# Side-chain substitutions in a minibinder against ClpS

The site on ClpS, the ATP-dependent Clp protease adaptor protein from Marinilabiliaceae, is a largely helical surface where aromatic and aliphatic side chains lie among polar and charged ones. A binder has to cover the nonpolar groups while leaving the polar groups with a partner or with access to water.

Target sequence: MVAFSKKWKKDELDKSTGKQKMLILHNDSVNSFDYVIKTLCEVCDHDTIQAEQCAFLTHFKGQCEIAVGEVADLVPLKNKLLNKNLIVSIH

Starting 66-residue binder: NMIKEMIKELKEADKDALNIMKEIRVIEQELGPENYAEEFKEIGSDIEDASGDIREMVGELKELLQ

A model of the two together, with the target as the first chain:
């Protein structure tokens, strides 16, 4: 249930916009582009193009939205990404 | 059918957006990223918006295939 923005959203199963949060990837100086791309594909179900775009956007803008959903759905993803040494937060 | 062909073409456009990001990073490295940081951030935001629109259109077209 990981989608960047609304591109892979299926329907209107979540009409309460106040419950939607964002999982944000932050830029870091440690991890390579390839590692970030691979990790996003494995954990967040990104296709390769999306994962590469997120890596570049994080570089250019300092951060990038990588998933949208309810906190309960985002926390497991956040924990997996933290365990893989990525800097992420839920906003 | 025609909807699947439209989806394929939009996915190619999204791949083009990625290739543009790669070219912008090359330019950034040549100019020194610290010299034009706000410009690169704005370009990144513009490309992000274009890719988001492309992906939204793909999602809507996929719903028509249902």
């Amino acid at each position: 249930m990981v989608a960047f923005s609304k591109k892979w959203k299926k329907d209107e199963l979540d009409k309460s916009t106040g419950k939607q949060k964002m999982l944000i990837l932050h830029n870091d100086s440690v991890n390579s582009f390839d590692y970030v791309i691979k990790t996003l594909c494995e954990v967040c179900d990104h296709d390769t193009i999306q994962a590469e775009q997120c890596a570049f956007l994080t570089h250019f803008k300092g951060q990038c939205e990588i998933a949208v959903g309810e906190v309960a759905d985002l926390v497991p993803l956040k924990n997996k990404l933290l365990n893989k040494n990525l800097i992420v937060s839920i906003h | 059918n025609m909807i699947k062909e439209m989806i394929k073409e939009l996915k190619e456009a999204d791949k083009d957006a990625l290739n543009i990001m790669k070219e912008i990073r090359v330019i950034e490295q040549e100019l020194g990223p610290e010299n034009y940081a706000e410009e690169f951030k704005e370009i990144g935001s513009d490309i992000e918006d274009a890719s988001g629109d492309i992906r939204e259109m793909v999602g809507e077209l996929k719903e028509l295939l249902q």

All structures and binding effects here are computed, and experiments might show otherwise. Each candidate is compared with the parent sequence, the best design up to that point.

## K to M at position 15, L to S at position 18, R to E at position 55

This candidate is predicted to bind much more weakly. In the parent, K15 and L18 of helix 1 touch target I49, and L18 also meets target E52, Q53 and F56. Binder R55, in helix 2, forms a salt bridge with target D47. The candidate has no reliable modelled placement, so lost packing and charge repulsion are only plausible causes.

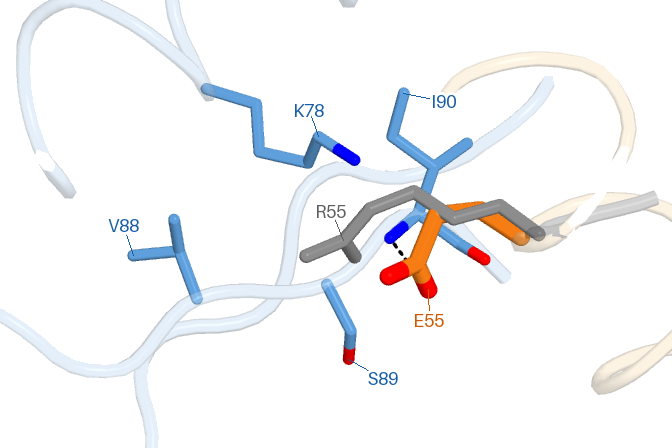
R to E at position 55, with the old binder overlaid on the new pose, the old side chain gray, the new one orange, and target K78, V88, S89 and I90 blue. Here and below, any dashes link polar atoms that lie close in one sampled model; only those that persist from model to model count as bonds in the text.

## R to F at position 25

The substitution is predicted to improve binding. In helix 1, arginine lies against target F33, F56, H59 and F60, whereas phenylalanine touches only F56 and H59. A neutral ring probably suits this aromatic patch better than a charged group that is costly to remove from water. F25 is carried forward.

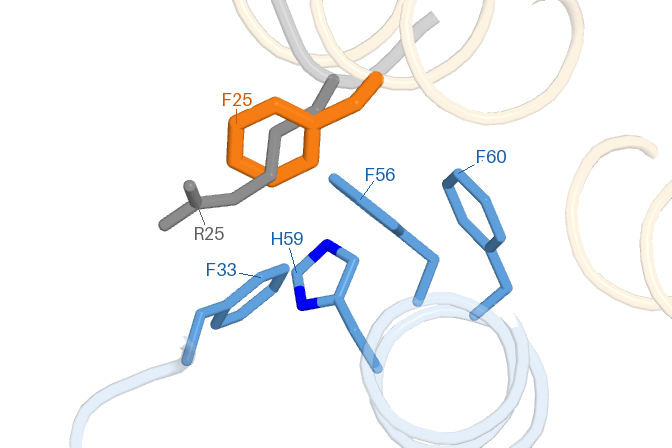
R to F at position 25, with target F33, F56, H59 and F60.

## D to N at position 14, E to L at position 48, S to N at position 51

Computed binding goes down sharply. In the parent, D14 of helix 1 and S51 of helix 2 both hydrogen-bond to target Q53, while E48 rests on target L57 and pairs with target K61. Disrupting these polar links may explain the loss, but the new binding geometry is uncertain and no single substitution can be blamed.

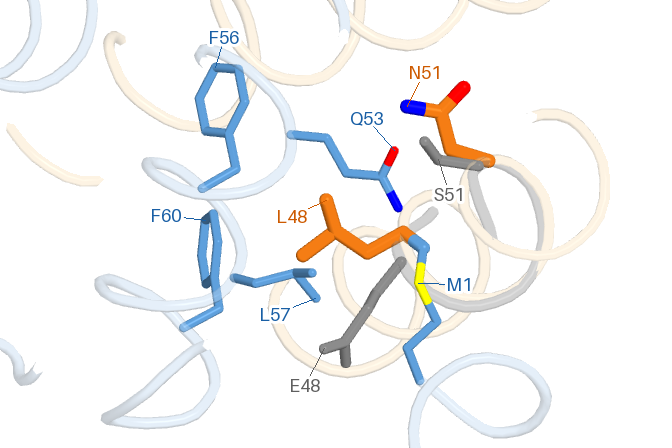
E to L at position 48 and S to N at position 51, with the old binder overlaid on the new pose and target Q53, F56, L57 and F60.

## G to M at position 44

This candidate is predicted to bind much more tightly. Glycine in helix 2 scarcely reaches target L57 and K61, but methionine lies against both, as well as F56 and F60. Its flexible, nonpolar side chain appears to fill an empty space.

Binder F25 and F40 also gain contact with target F60, and binder S45 exchanges simple contact with target K61 for a hydrogen bond. M44 joins F25 in the parent sequence.

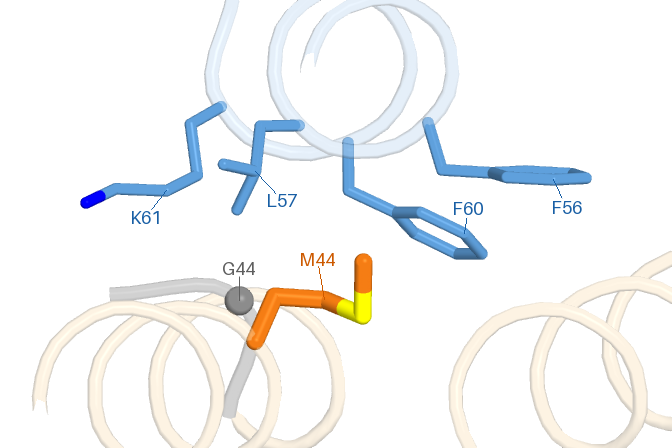
G to M at position 44, with target F56, L57, F60 and K61.

## K to D at position 41

The substitution is predicted to impair binding severely. Lysine in helix 2 lies along target K61, while aspartate only grazes target F60. Binder F40 loses target F60 and binder M44 loses target K61, although new contacts form elsewhere. An acid might seem a good partner for the target's lysine, but aspartate is probably too short to sustain the local packing.

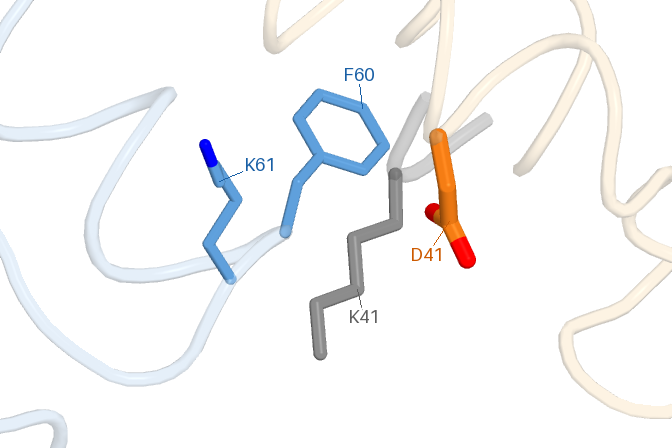
K to D at position 41, with target F60 and K61.

## K to R at position 15, F to Y at position 40, R to E at position 55

Much weaker binding is predicted. Binder R15 keeps the contact with target I49, but Y40 in helix 2 loses the contact with target F60. Binder E55 gives up the salt bridge to target D47 and hardly reaches target Q50. Both the charge reversal and the added hydroxyl could contribute, and their effects cannot be separated.

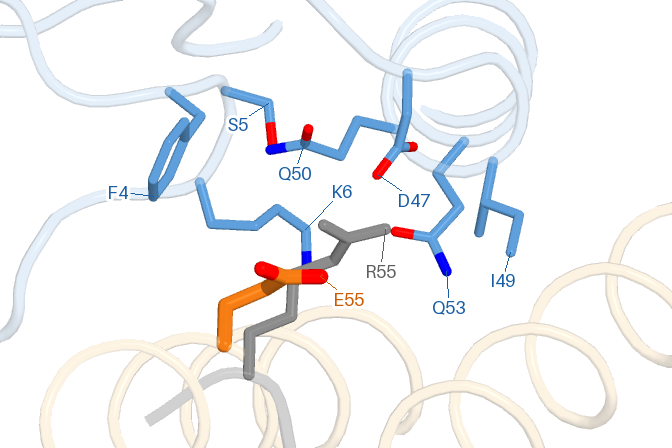
R to E at position 55, with target residues including D47, I49, Q50 and Q53.

## E to S at position 28, S to Y at position 45, E to Q at position 48

Computed binding falls far below that of the parent. There, E28 of helix 1 hydrogen-bonds to target H59 and touches target F60, while S45 and E48 of helix 2 engage target K61. The candidate cannot be placed with confidence. Serine may be too short at position 28, or tyrosine too bulky at position 45.

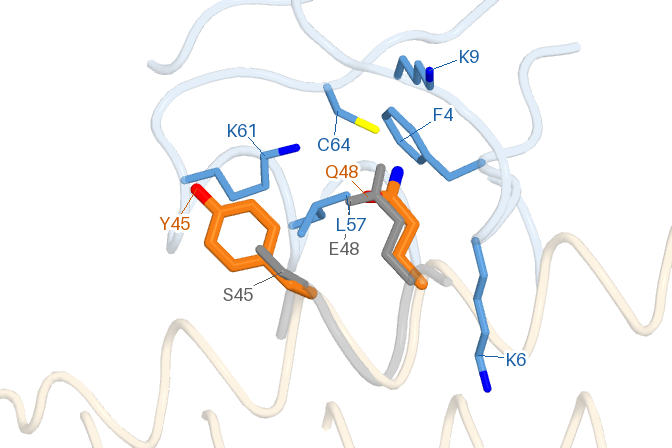
E to Q at position 48 and S to Y at position 45, with target residues including L57, K61 and C64.

## F to Q at position 25, E to Y at position 48, R to N at position 55

Together these substitutions are predicted to impair binding greatly. Binder Y48 spreads across target F4, Q53, C54, L57 and C64 and hydrogen-bonds to the backbone of target E65, and binder N55 hydrogen-bonds to target Q50. However, the salt bridges to target K61 and D47 disappear, and binder positions 25 and 28 both lose target H59. The new contacts apparently fail to make up for those lost.

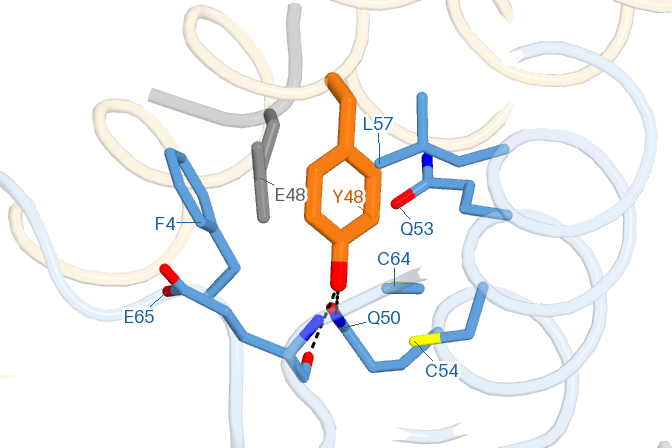
E to Y at position 48, with target F4, Q53, C54, L57, C64 and E65.

## G to K at position 59

Computed binding is essentially unchanged. Neither residue makes a lasting target contact from this part of helix 2, and the parent keeps glycine.

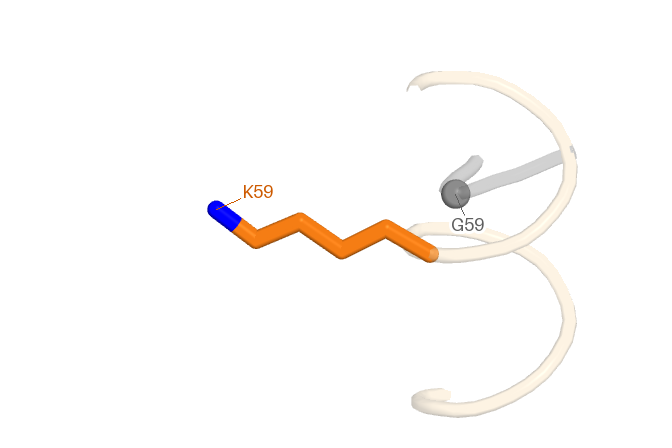
G to K at position 59, with no target residue near enough to draw.

## K to Q at position 15

This candidate is predicted to bind about as well as the parent and is not retained. Glutamine touches target I49 as lysine does, suggesting that this contact needs no positive charge.

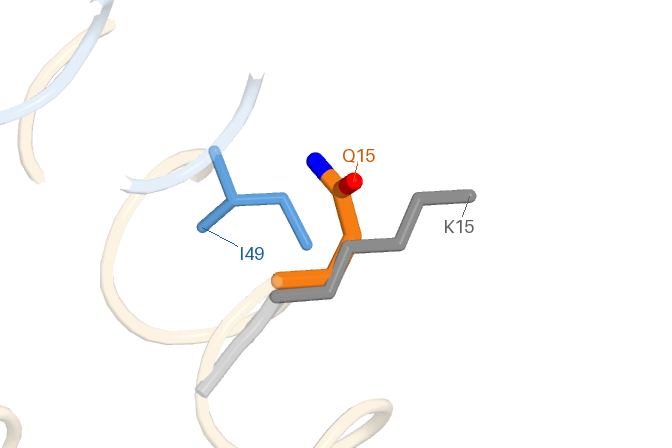
K to Q at position 15, with target I49.

## E to Q at position 56

Predicted binding holds level. Glutamate in helix 2 touches target K7, and glutamine has no consistent partner, so that contact seems dispensable. The parent stays the same.

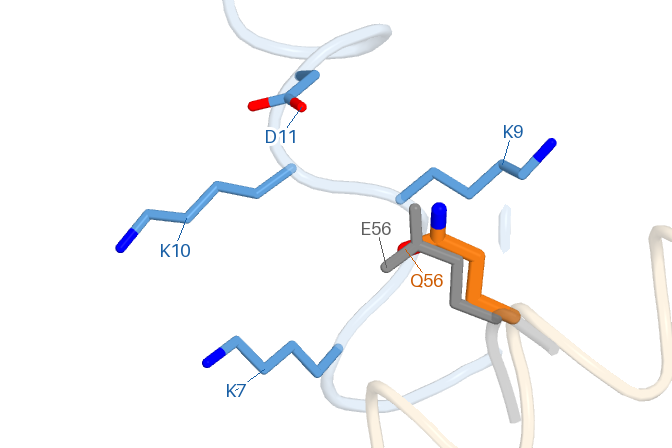
E to Q at position 56, with target K7, K9, K10 and D11.

## E to Q at position 48

Alone, this substitution has little effect on computed binding and is not kept. Glutamine still rests on target L57 and replaces the salt bridge to target K61 with a hydrogen bond. The large loss in the earlier candidate containing Q48 therefore probably involves binder position 28, position 45 or both.

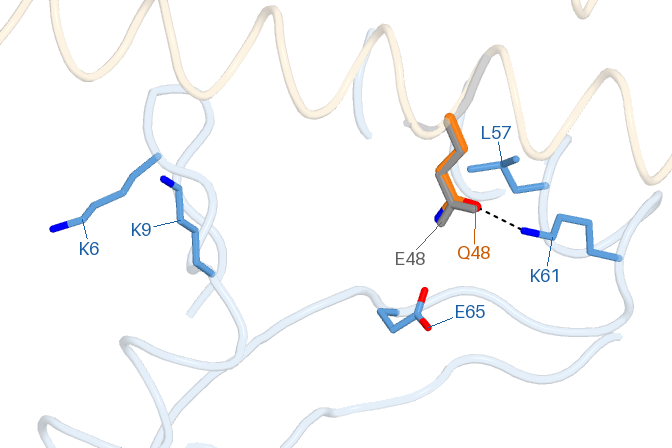
E to Q at position 48, with target residues including L57, K61 and E65.

## D to H at position 53

No appreciable change in binding is predicted. This helix 2 position makes no stable target contact with either side chain, and aspartate remains.

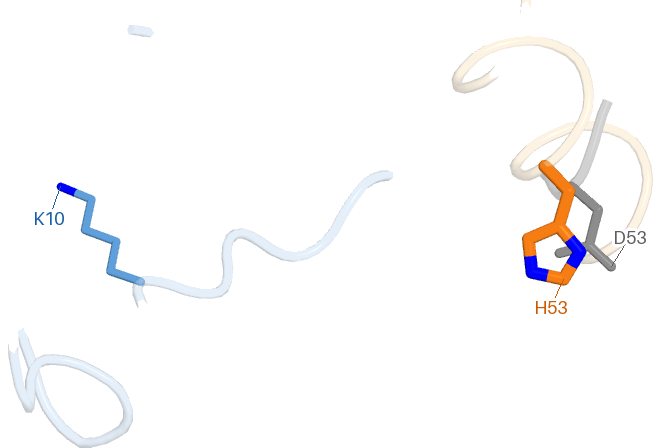
D to H at position 53, with target K10.

## I to Q at position 24

Computed binding goes down. Glutamine in helix 1 touches target F60 as isoleucine does, but binder F25 and F40 lose that ring while binder Y36 gains it. Binder K41 also loses target K61. The branched, nonpolar isoleucine may help organize the surrounding packing.

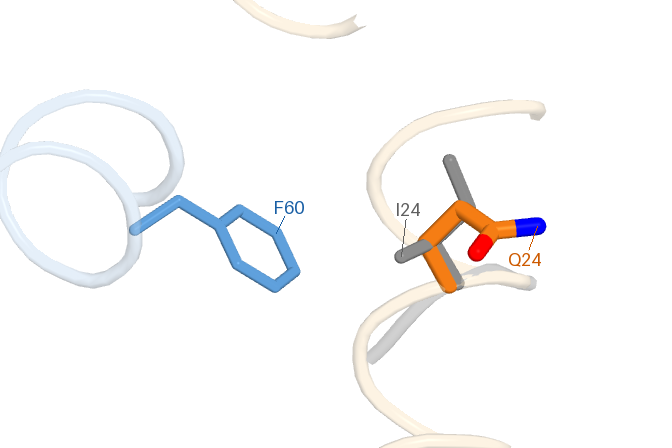
I to Q at position 24, with target F60.

## G to Y at position 52

Predicted binding stays about the same. Glycine in helix 2 brushes target K6 and K7, and tyrosine only brushes target E12. The ring seems to find no useful surface and is not adopted.

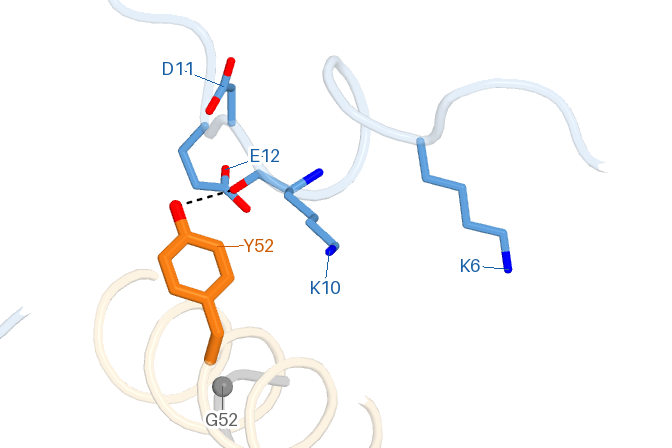
G to Y at position 52, with target K6, K10, D11 and E12.

## K to Q at position 15, N to A at position 35, G to K at position 52

This combination is predicted to improve binding. Binder Q15 maintains contact with target I49, and position 35, in a loop, has no regular target contact before or after. Binder K52 forms a new salt bridge with target E65. That pairing is a plausible source of the gain, since Q15 alone is neutral, but neither K52 nor A35 is tested separately. All three enter the parent sequence.

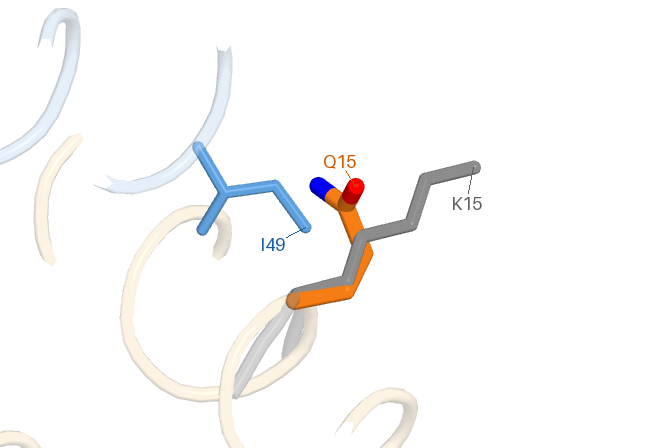
K to Q at position 15, shown beside target I49.

## K to Y at position 11

Computed binding is comparable to that of the new parent, which keeps lysine. In helix 1, lysine skims target I49 and tyrosine skims target D47 and I49, probably too lightly to matter.

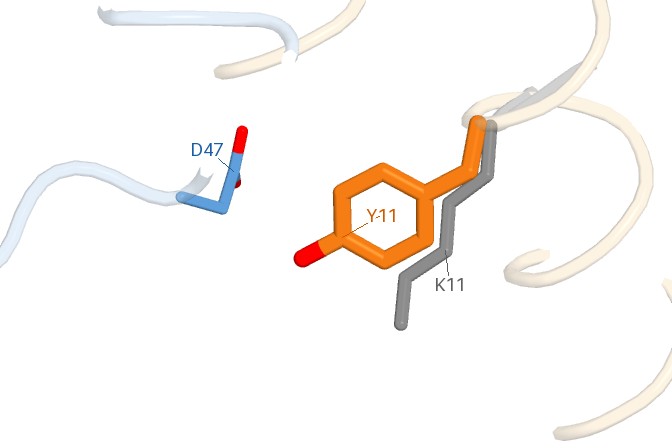
K to Y at position 11, with target D47.

## K to W at position 41

The substitution is predicted to leave binding much as it is, and it is not carried forward. Tryptophan lies against target K61 as lysine does. Set beside the aspartate result, this suggests that position 41 needs reach and packing surface more than positive charge.

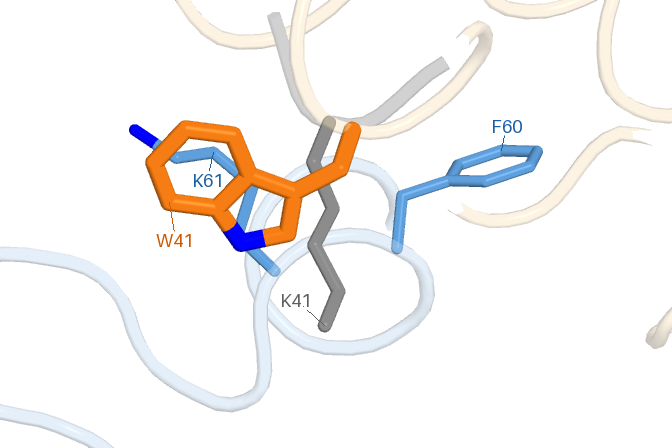
K to W at position 41, with target F60 and K61.

## D to L at position 14, L to I at position 18, E to V at position 48

This candidate is predicted to bind far more weakly. Leucine and valine lack the polar groups that binder D14 and E48 offer to target Q53 and K61. Isoleucine may also fit less well where binder L18 meets target I49, E52, Q53 and F56. No dependable bound arrangement emerges, so these explanations remain tentative.

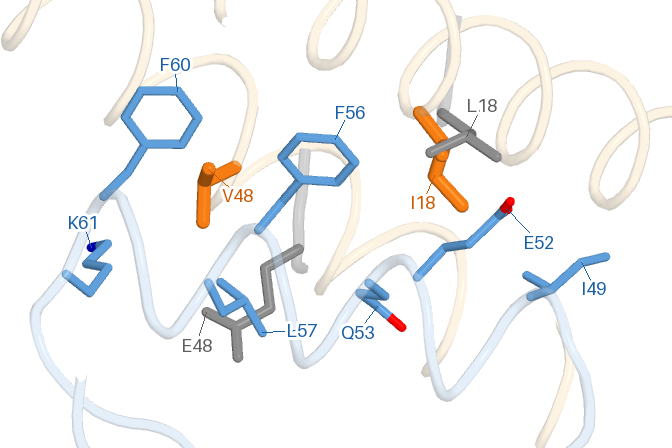
L to I at position 18 and E to V at position 48, with the old binder overlaid on the new pose and target I49, E52, Q53, F56, L57, F60 and K61.

## The resulting design

The best design overall carries K to Q at position 15, R to F at position 25, N to A at position 35, G to M at position 44 and G to K at position 52. It is predicted to bind much more tightly than the starting sequence, and its interface is modelled with confidence.

Final sequence: NMIKEMIKELKEADQDALNIMKEIFVIEQELGPEAYAEEFKEIMSDIEDASKDIREMVGELKELLQ

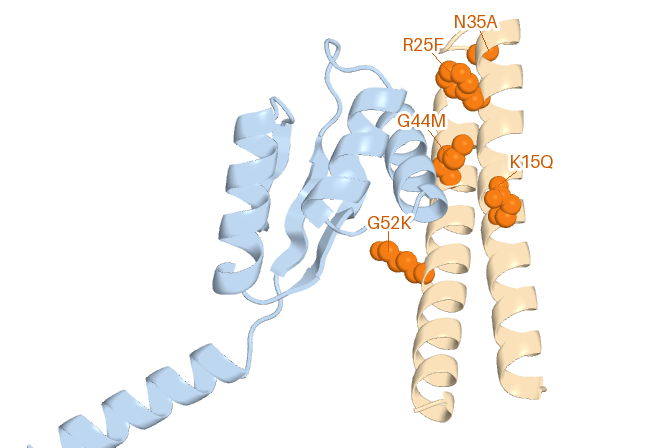
The whole final complex, with the target pale blue, the binder pale orange and the side chains that differ from the start as orange spheres.

## What the predictions favor at this site

The predictions favor nonpolar coverage of target F56, L57 and F60, supplied by binder L18, M21, I24, F25, F40 and M44. Single substitutions give the clearest support for methionine over glycine at position 44, phenylalanine over arginine at position 25 and isoleucine over glutamine at position 24. Position 41 appears to need a side chain large enough to lie against target K61.

Around this core, the favored design matches the target's polar groups. Binder D14 and S51 hydrogen-bond to target Q53, binder E28 to target H59 and binder S45 to target K61. Position 48 engages that same lysine with either glutamate or glutamine. Binder K22, K52 and R55 pair with target E52, E65 and D47, respectively. Most of these polar roles rest on modelled contacts or combined substitutions, so their individual weights are uncertain.

The predictions argue against aspartate at position 41, glutamine at position 24 and combinations that remove established polar partners, even when new contacts form in exchange. The substitutions tried at binder positions 11, 15, 53, 56 and 59 make little difference on their own to computed binding, which is best served by filling the nonpolar core while preserving the polar pairs around it.